Target, a DUF2513 domain-containing protein from Pseudomonas: MVRDKNFAKSILQFVEMHDQSRGVNTDMAKLALINYPAMGDSFNYHLDLLVGGGYLRREFTADHAQSFLLLTWTGHDLLETL

Starting binder, a nanobody (VHH): QVQLVESGGGLVQAGGSLRLSCAASGFTFSMFAMHWYRQAPGKEREWVAAIDAFGIFTHYADSVKGRFTISRDNAKNTVYLQMNSLKPEDTAVYYCNVKTASDYTPITEYWGQGTQVTVSA

Structure prediction before any mutation:
């Protein structure tokens, strides 16, 4: 898997644009940003990089059935440079 | 209710062009990626192209790269497939597809009824 800065930017932009009090539903982000068989792995790869880097925070529901994405302060800063 | 209605199919000679349209209704079109699939007689349905909700990122099956272009018009709730340099192996029923969700609902996949594309040698 190779990091794509433009795709990472699209994830950050989607989260910023659609942010609600709980954040953005991860499944909604997947469905917006092209979820065909090969892109499913790419989405998860980039999401893991952005969460692991502290640019997004991922919050799971109590039953772990869904999660929501929140843009962090450093995530906002990164988006402005991309 | 979600509806996807394809149009623009027809009979064309090899080397020709067609433009397919898919009119969408019953969901927030601008929130979801859109896909084209095709199914030739006796074969499994195969993915052809995808476009993200923003209309920025597009992806194509290797068999159509450089010949097909997917686009969308979010103001018209319509996704397009411009098909150039058509070959007999492109003969298929072409389907528009979307997977939708909202908070606390399951992902639901929708298909149009399809439009026939026939490419004669």
């Amino acid at each position: 898997m190779v990091r794509d800065k433009n795709f990472a930017k699209s994830i950050l932009q989607f989260v910023e644009m659609h942010d609600q009090s709980r954040g953005v539903n991860t499944d909604m982000a997947k469905l917006a940003l092209i979820n065909y068989p090969a892109m499913g792995d790419s989405f998860n790869y980039h999401l893991d990089l952005l969460v692991g880097g502290g640019y997004l925070r991922r919050e799971f529901t109590a039953d772990h059935a869904q999660s929501f994405l929140l843009l962090t302060w450093t995530g906002h800063d990164l988006l402005e440079t991309l | 209710q979600v509806q996807l209605v394809e149009s623009g199919g027809g009979l064309v000679q090899a080397g020709g062009s067609l433009r397919l349209s898919c009119a969408a209704s019953g969901f927030t079109f601008s929130m979801f990626a859109m896909h084209w699939y095709r199914q030739a007689p006796g074969k499994e349905r195969e993915w052809v192209a995808a476009i993200d909700a923003f209309g920025i990122f597009t992806h194509y099956a290797d068999s159509v790269k450089g010949r097909f272009t997917i686009s969308r018009d979010n103001a018209k709730n319509t996704v397009y497939l411009q098909m150039n340099s058509l070959k007999p192996e492109d003969t298929a029923v072409y389907y528009c597809n979307v997977k939708t969700a909202s908070d606390y609902t399951p992902i639901t996949e929708y298909w149009g009824q399809g439009t026939q594309v026939t490419v004669s040698a």

The site is largely helical. One stretch of the target presents Asn6, Phe7, Ser10, Phe14, Met17 and His18, and another runs from Asp27 through Met28, Leu31, Ala32 and Leu33 to a loop bearing Asn35 and Tyr36, with Met39 beyond. The binder starts with CDR1 against target His18, Met28 and Leu31, CDR2 spanning both stretches, and CDR3 reaching Leu31. Numbering is sequential along each chain, not by an antibody scheme. All structures and effects on binding here are computed, and none is measured.

After M31S, F32V, I51W and H59L, the predicted affinity is far lower than for the starting design. Binder Met31, Phe32 and His59 originally rest on target His18, the Met28/Leu31 pair and Met39, respectively, while Ile51 has no steady contact. The variant cannot be placed reliably, so the loss cannot be traced to one swap.

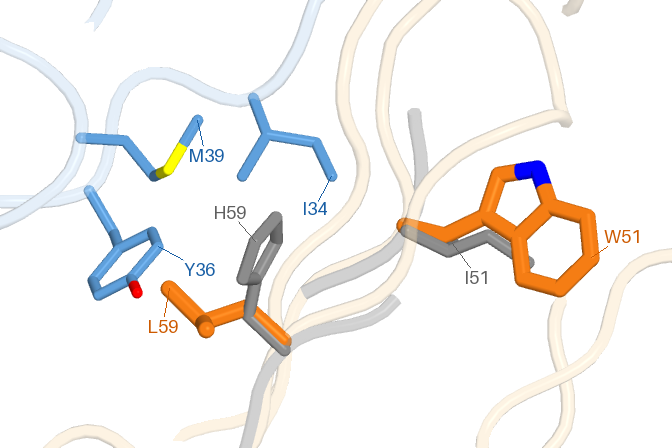
H59L and I51W laid onto the earlier pose near target Tyr36 and Met39, with old side chains gray, new ones orange and target residues blue. Throughout, dashed lines are the polar contacts of just the one model drawn; the description keeps to bonds found in a majority of the models.

Once M31K, A33G and F57M are in the sequence, affinity is expected to be lower. They alter the binder side chains lying on target His18 and on Asn6 and Phe7, plus Ala33, whose backbone hydrogen-bonds to target Leu31. The new pose is too uncertain to show what replaces these contacts.

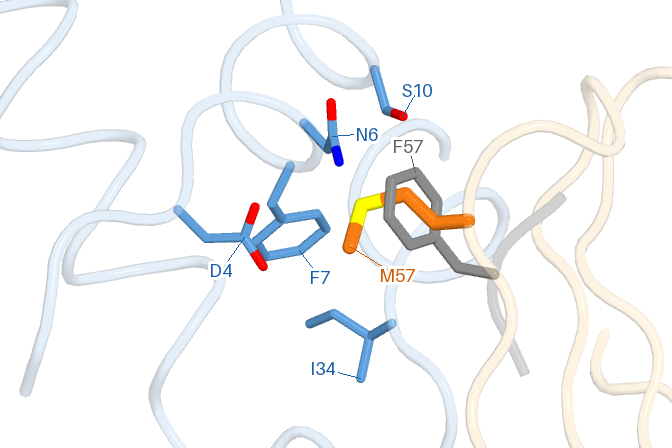
F57M near target Asn6, Phe7 and Ser10.

Looking at D52L, the computed binding verdict is unfavorable. Binder Asp52 sits against target Leu33, which might seem to invite a hydrophobic partner, yet leucine yields no dependable pose. This CDR2 position may need a small polar group.

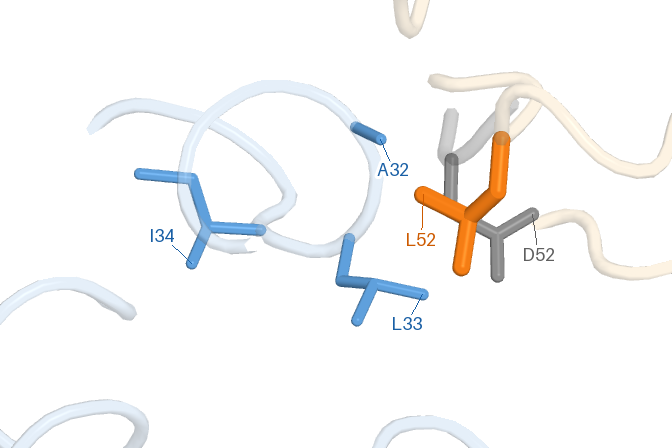
D52L near target Ala32, Leu33 and Ile34.

Predicted binding strength for the F32W, A33P, F54Y and T58S variant is far lower than for the running best. The swaps enlarge the binder rings on target Met28 and Leu31 and on Phe14, Met17 and Leu33, while proline removes the backbone NH at position 33. Binder Thr58 has no steady contact to lose. With no settled pose, crowding and backbone strain are only possibilities.

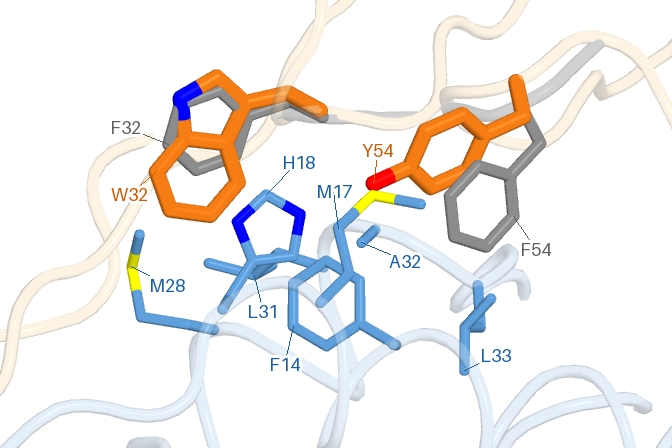
F54Y and F32W laid onto the earlier pose near target Phe14, Met17, Met28 and Leu31.

After M31F, A33V, A53S and Y104G, the modelled affinity is far lower. Binder Met31 lies on target His18, Ala33 and Ala53 make backbone hydrogen bonds to target Leu31 and Ala32, and Tyr104 only grazes the target. Larger side chains may not fit at those close approaches, but no clear pose emerges to confirm it.

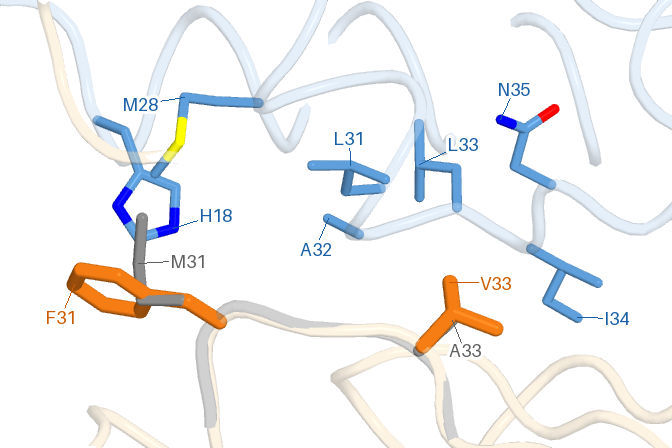
A33V and M31F laid onto the earlier pose near target His18, Leu31 and Ala32.

Once I107T is in the sequence, affinity is predicted to be about the same. Threonine, also branched but smaller and more polar, covers target Leu31 as isoleucine does. Binder Lys99 loses its contact with that leucine at little apparent cost. The starting design remains the running best.

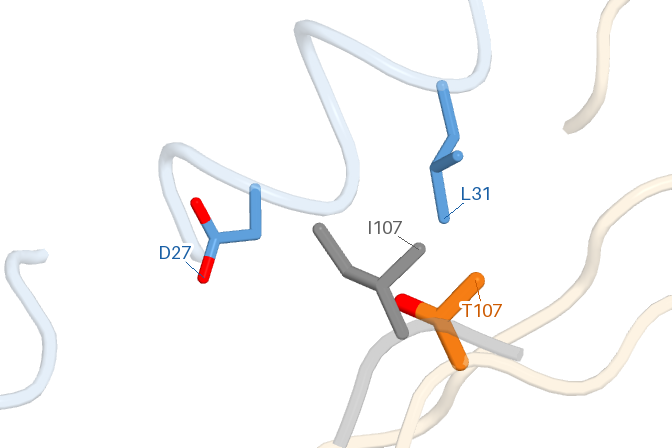
I107T near target Asp27 and Leu31.

Looking at D52Y, the predicted verdict is unfavorable. An aromatic ring replaces the binder's aspartate beside target Leu33, and the pose again becomes uncertain. Tyrosine and leucine are both larger and uncharged, so either size or charge could matter.

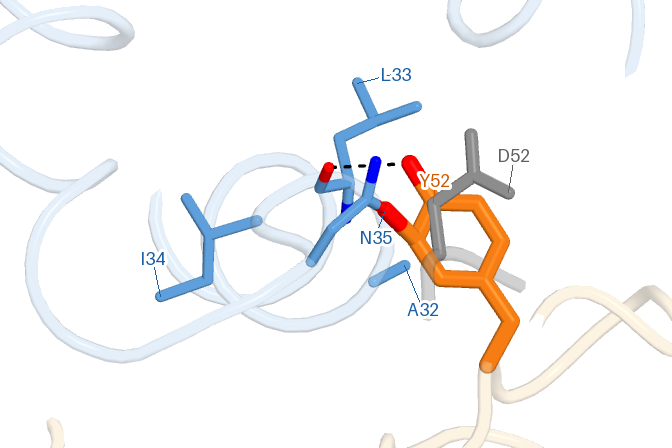
D52Y near target Ala32, Leu33 and Asn35.

Computed binding strength for the F32Y, H59I, T100I and A101M variant is far lower than for the running best. It adds a hydroxyl to the binder ring on target Met28 and Leu31, removes the histidine on target Met39, and puts larger hydrophobic groups at CDR3 positions that skim target Leu31. No trustworthy pose is available to separate these effects.

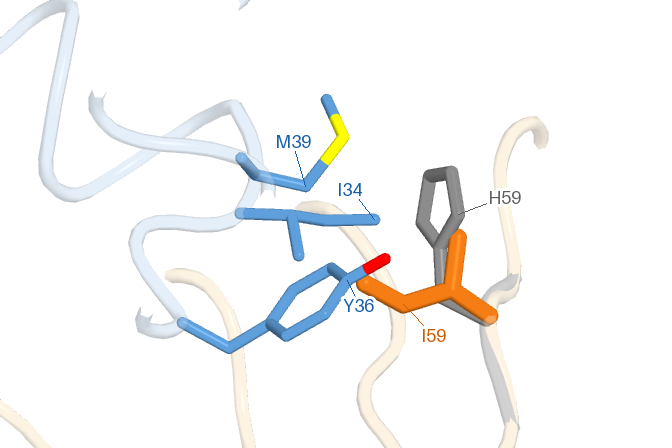
H59I laid onto the earlier pose near target Tyr36 and Met39.

After F32L, F54M and F57M, the predicted affinity is far higher, and this variant becomes the running best. Binder Met54 keeps target Phe14 and Met17, gives up Leu33, and gains Ser10 and Gln13. Binder Met57 keeps target Asn6 and Phe7, adds Met39, and makes a backbone hydrogen bond to Asn35. Binder Leu32 holds target Leu31 but no longer reaches Met28.

The surroundings shift too. Binder Asp52 now hydrogen-bonds to target Ser10, the backbone of binder Ser30 bonds to target His18, and binder Ala53 meets target Phe14. Binder Ala33 and Lys99 lose their hold on target Leu31, and binder His35 leaves target Tyr36. Flexible methionines plausibly let CDR2 settle along the helix better than rigid rings do, although F57M also appears in an earlier losing combination.

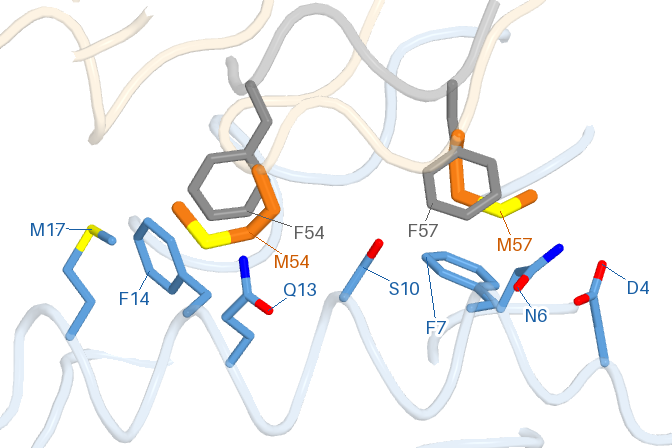
F54M and F57M near target Asn6, Phe7, Ser10, Gln13, Phe14 and Met17.

Once L32F is in the sequence, affinity is expected to be higher, and the swap is carried forward. The restored binder phenylalanine spans target Met28 and Leu31, where leucine reaches only Leu31, so broader hydrophobic coverage is the likely reason. This also shows that the previous gain belongs to the methionine pair.

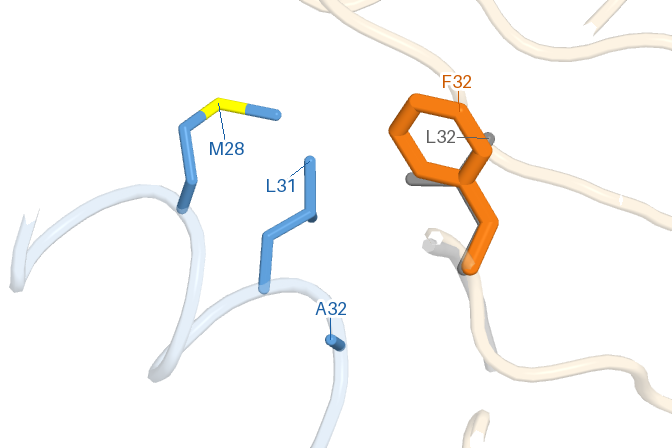
L32F near target Met28, Leu31 and Ala32.

Looking at D52Q, H59T and I107L, the computed verdict is strongly unfavorable. In the running best, binder Asp52 hydrogen-bonds to target Ser10, while binder His59 bonds to target Asn35 and lies against Tyr36 and Met39. Binder Ile107 only brushes target Leu31. The variant has no reliable pose, but disturbing both polar anchors is a reasonable suspect.

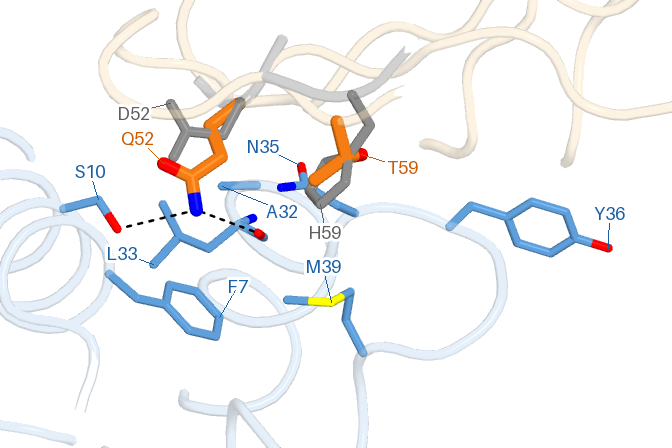
D52Q and H59T near target Ser10, Leu33, Asn35, Tyr36 and Met39.

Predicted binding strength for the M57L variant is lower than for the running best. Leucine keeps target Asn6 and Phe7 and picks up Ser10, but loses Met39 and the backbone hydrogen bond to Asn35. Binder Met31 also leaves target Phe14. A long, unbranched chain seems better able to bridge from target Phe7 to Met39.

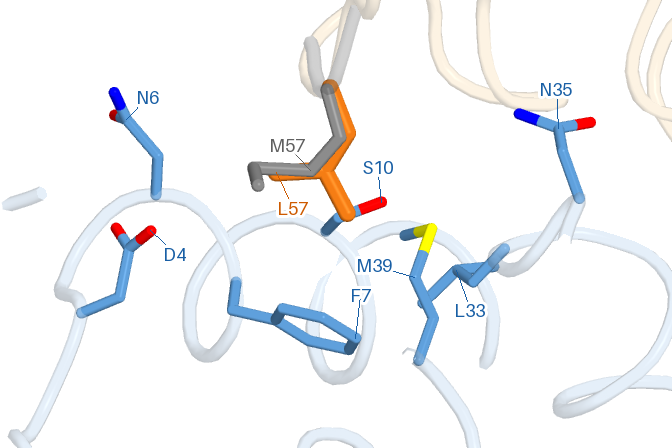
M57L near target Asn6, Phe7, Ser10, Asn35 and Met39.

After M31I, A53F, T58M and I107R, the modelled affinity is far lower. There are new contacts: binder Arg107 forms a salt bridge with target Asp27, Phe53 adds target Leu33, and the Ala33 backbone bond to target Leu31 returns. However, binder Ile31 keeps target Phe14 while losing His18 and Met28, and binder Met58 has no steady partner. The hydrogen bonds to target His18 and Ser10 disappear, as does the contact of binder Met54 with target Phe14. The bulky ring at 53 may push its neighbors off the helix, though it is not tested alone.

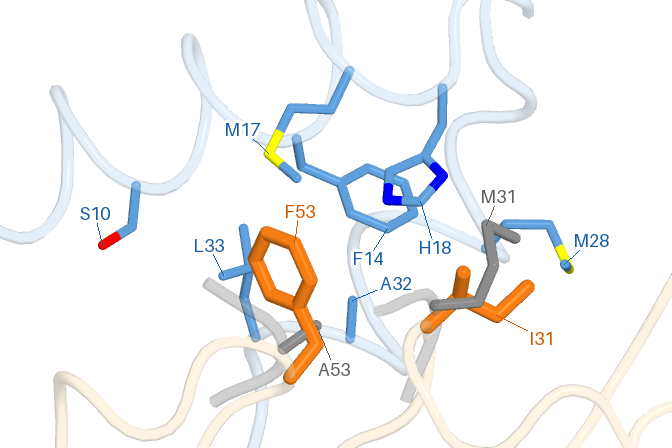
A53F and M31I near target Phe14, His18, Met28, Ala32 and Leu33.

Once M31K is in the sequence, affinity is predicted to be essentially unchanged, and the running best keeps methionine. Lysine stays on target His18 but gives up Phe14 and Met28, suggesting that those contacts contribute little from this position.

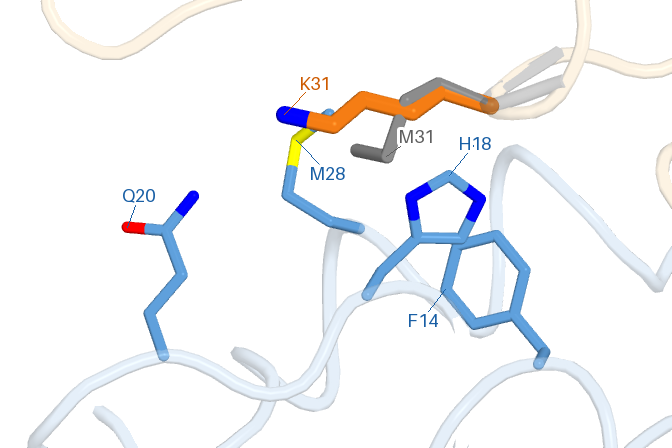
M31K near target Phe14, His18 and Met28.

Looking at A33V, A50N and M54I, the predicted verdict is strongly unfavorable. Binder Val33 makes fuller contact with target Ala32 and Asn35, and binder Asn50 adds hydrogen bonding to the Asn35 that alanine simply rests against. Binder Ile54 touches the same helix residues as methionine, while binder Ile56 loses target Ser10. These contacts do not explain so large a drop.

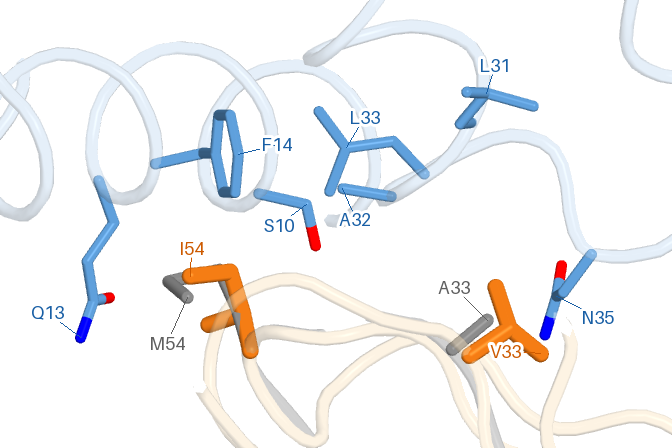
M54I and A33V near target Ser10, Gln13, Phe14, Ala32 and Asn35.

Computed binding strength for the A33G, A101S, Y104G and I107T variant is higher than for the running best, and all four swaps are carried forward. Binder Gly33 retains only a light touch on target Ala32, and binder Ser101 skims target Met28 and Leu31 as alanine does. Binder Gly104 grazes target Asp27 and Met28, where tyrosine has no steady contact, and Thr107 sits more firmly on target Leu31. Less bulk may let the loops approach more easily, but no single swap can take the credit, and I107T alone is neutral in the starting design.

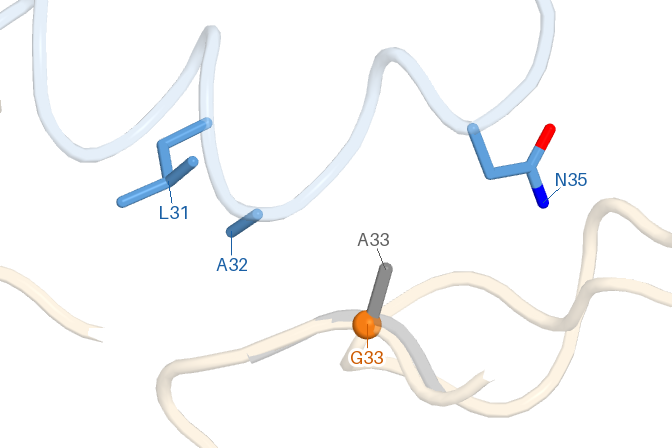
A33G near target Leu31, Ala32 and Asn35.

After D52L in this newer background, the predicted affinity is far lower. Leucine cannot make the hydrogen bond from binder Asp52 to target Ser10, and the pose is no longer well defined. The same swap also loses in the starting design, which lacks that bond, so the fit beside target Leu33 probably matters too.

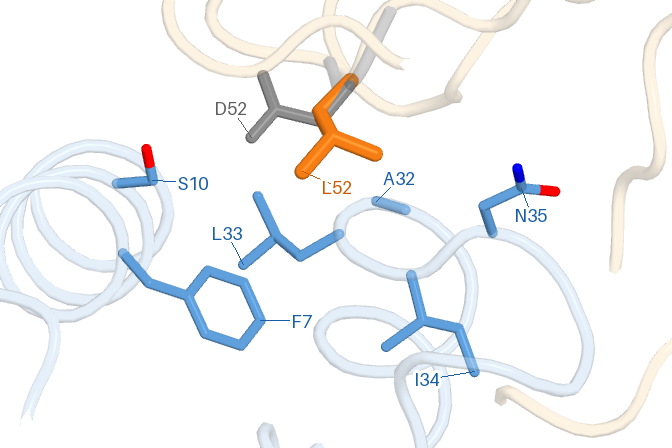
D52L near target Ser10, Ala32 and Leu33.

Once A50G, S101F and G104S are in the sequence, affinity is expected to be far lower. Binder Phe101 now covers target Met28 and Leu31, and binder Phe32 loses both, as though the rings compete for one patch. Binder Gly50 has less hold on target Asn35, Ser104 makes no steady contact, and Ser30 loses a hydrogen bond to target His18.

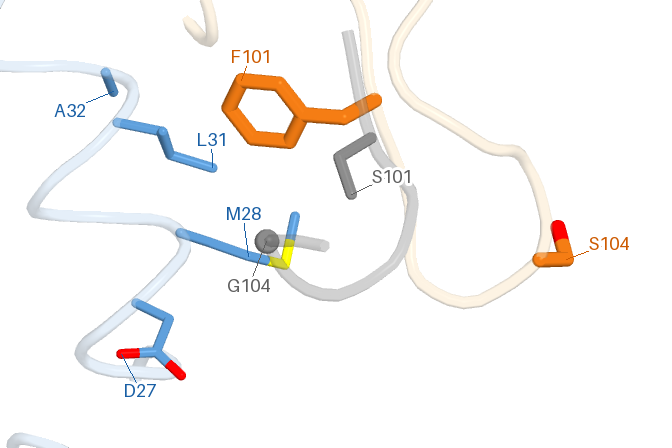
S101F and G104S near target Asp27, Met28 and Leu31.

Looking at I56L, T58I, H59Y and S102R, the computed verdict is unfavorable. Binder Leu56 keeps target Lys9 and Ser10 but loses Asn6. Binder Tyr59 touches target Asn35 and Met39, without histidine's hydrogen bond or its contact with Tyr36. Binder Ile58 has no steady contact, and Arg102, like serine, only grazes target Met28. Binder Met57 also leaves target Met39, and Ser30 loses a hydrogen bond to target His18, so the cost may be spread over several places.

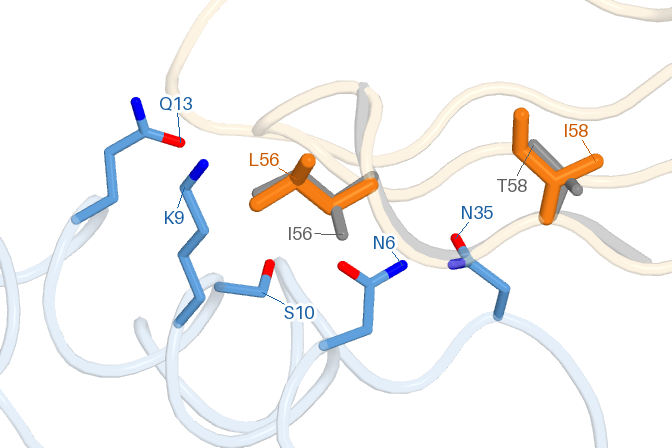
I56L and T58I near target Asn6, Lys9, Ser10 and Asn35.

The best design overall carries A33G, F54M, F57M, A101S, Y104G and I107T. It has a confidently modelled interface and is predicted to bind far better than the starting design.

Its sequence: QVQLVESGGGLVQAGGSLRLSCAASGFTFSMFGMHWYRQAPGKEREWVAAIDAMGIMTHYADSVKGRFTISRDNAKNTVYLQMNSLKPEDTAVYYCNVKTSSDGTPTTEYWGQGTQVTVSA

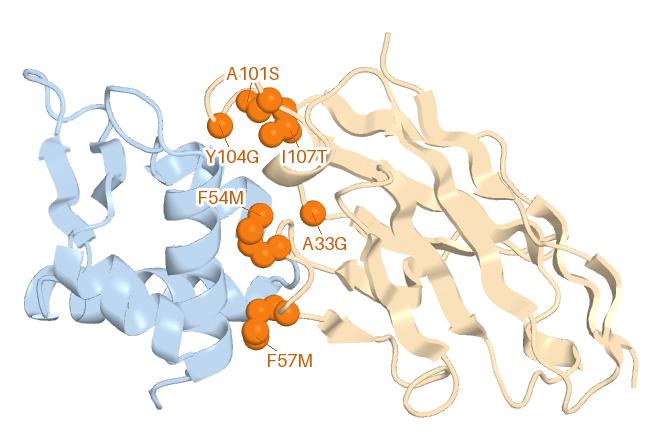
The whole final complex, with the target pale blue, the binder pale orange and the side chains that differ from the start as orange spheres.

The predictions favor an interface carried mainly by CDR2. They prefer flexible methionines at binder 54, along target Ser10, Gln13, Phe14 and Met17, and at binder 57, bridging target Phe7 and Met39. Binder 52 needs a short polar side chain, with aspartate beside target Ser10 and Leu33 beating every replacement tried. In CDR1, phenylalanine at 32 is favored over target Met28 and Leu31, Ser30 bonds to target His18, and position 31 accepts methionine or lysine.

On the weaker evidence of combined swaps, the predictions also favor binder Ile56 by target Asn6, Lys9 and Ser10, binder His59 by target Asn35 and Tyr36, and small residues at binder 33, 50, 53, 101 and 104. Threonine suffices at 107. They argue against leucine at 57, larger uncharged residues at 52, and probably new rings at 53 or 101. An added salt bridge or hydrogen bond is no assurance of better predicted binding, especially when established contacts are lost with it.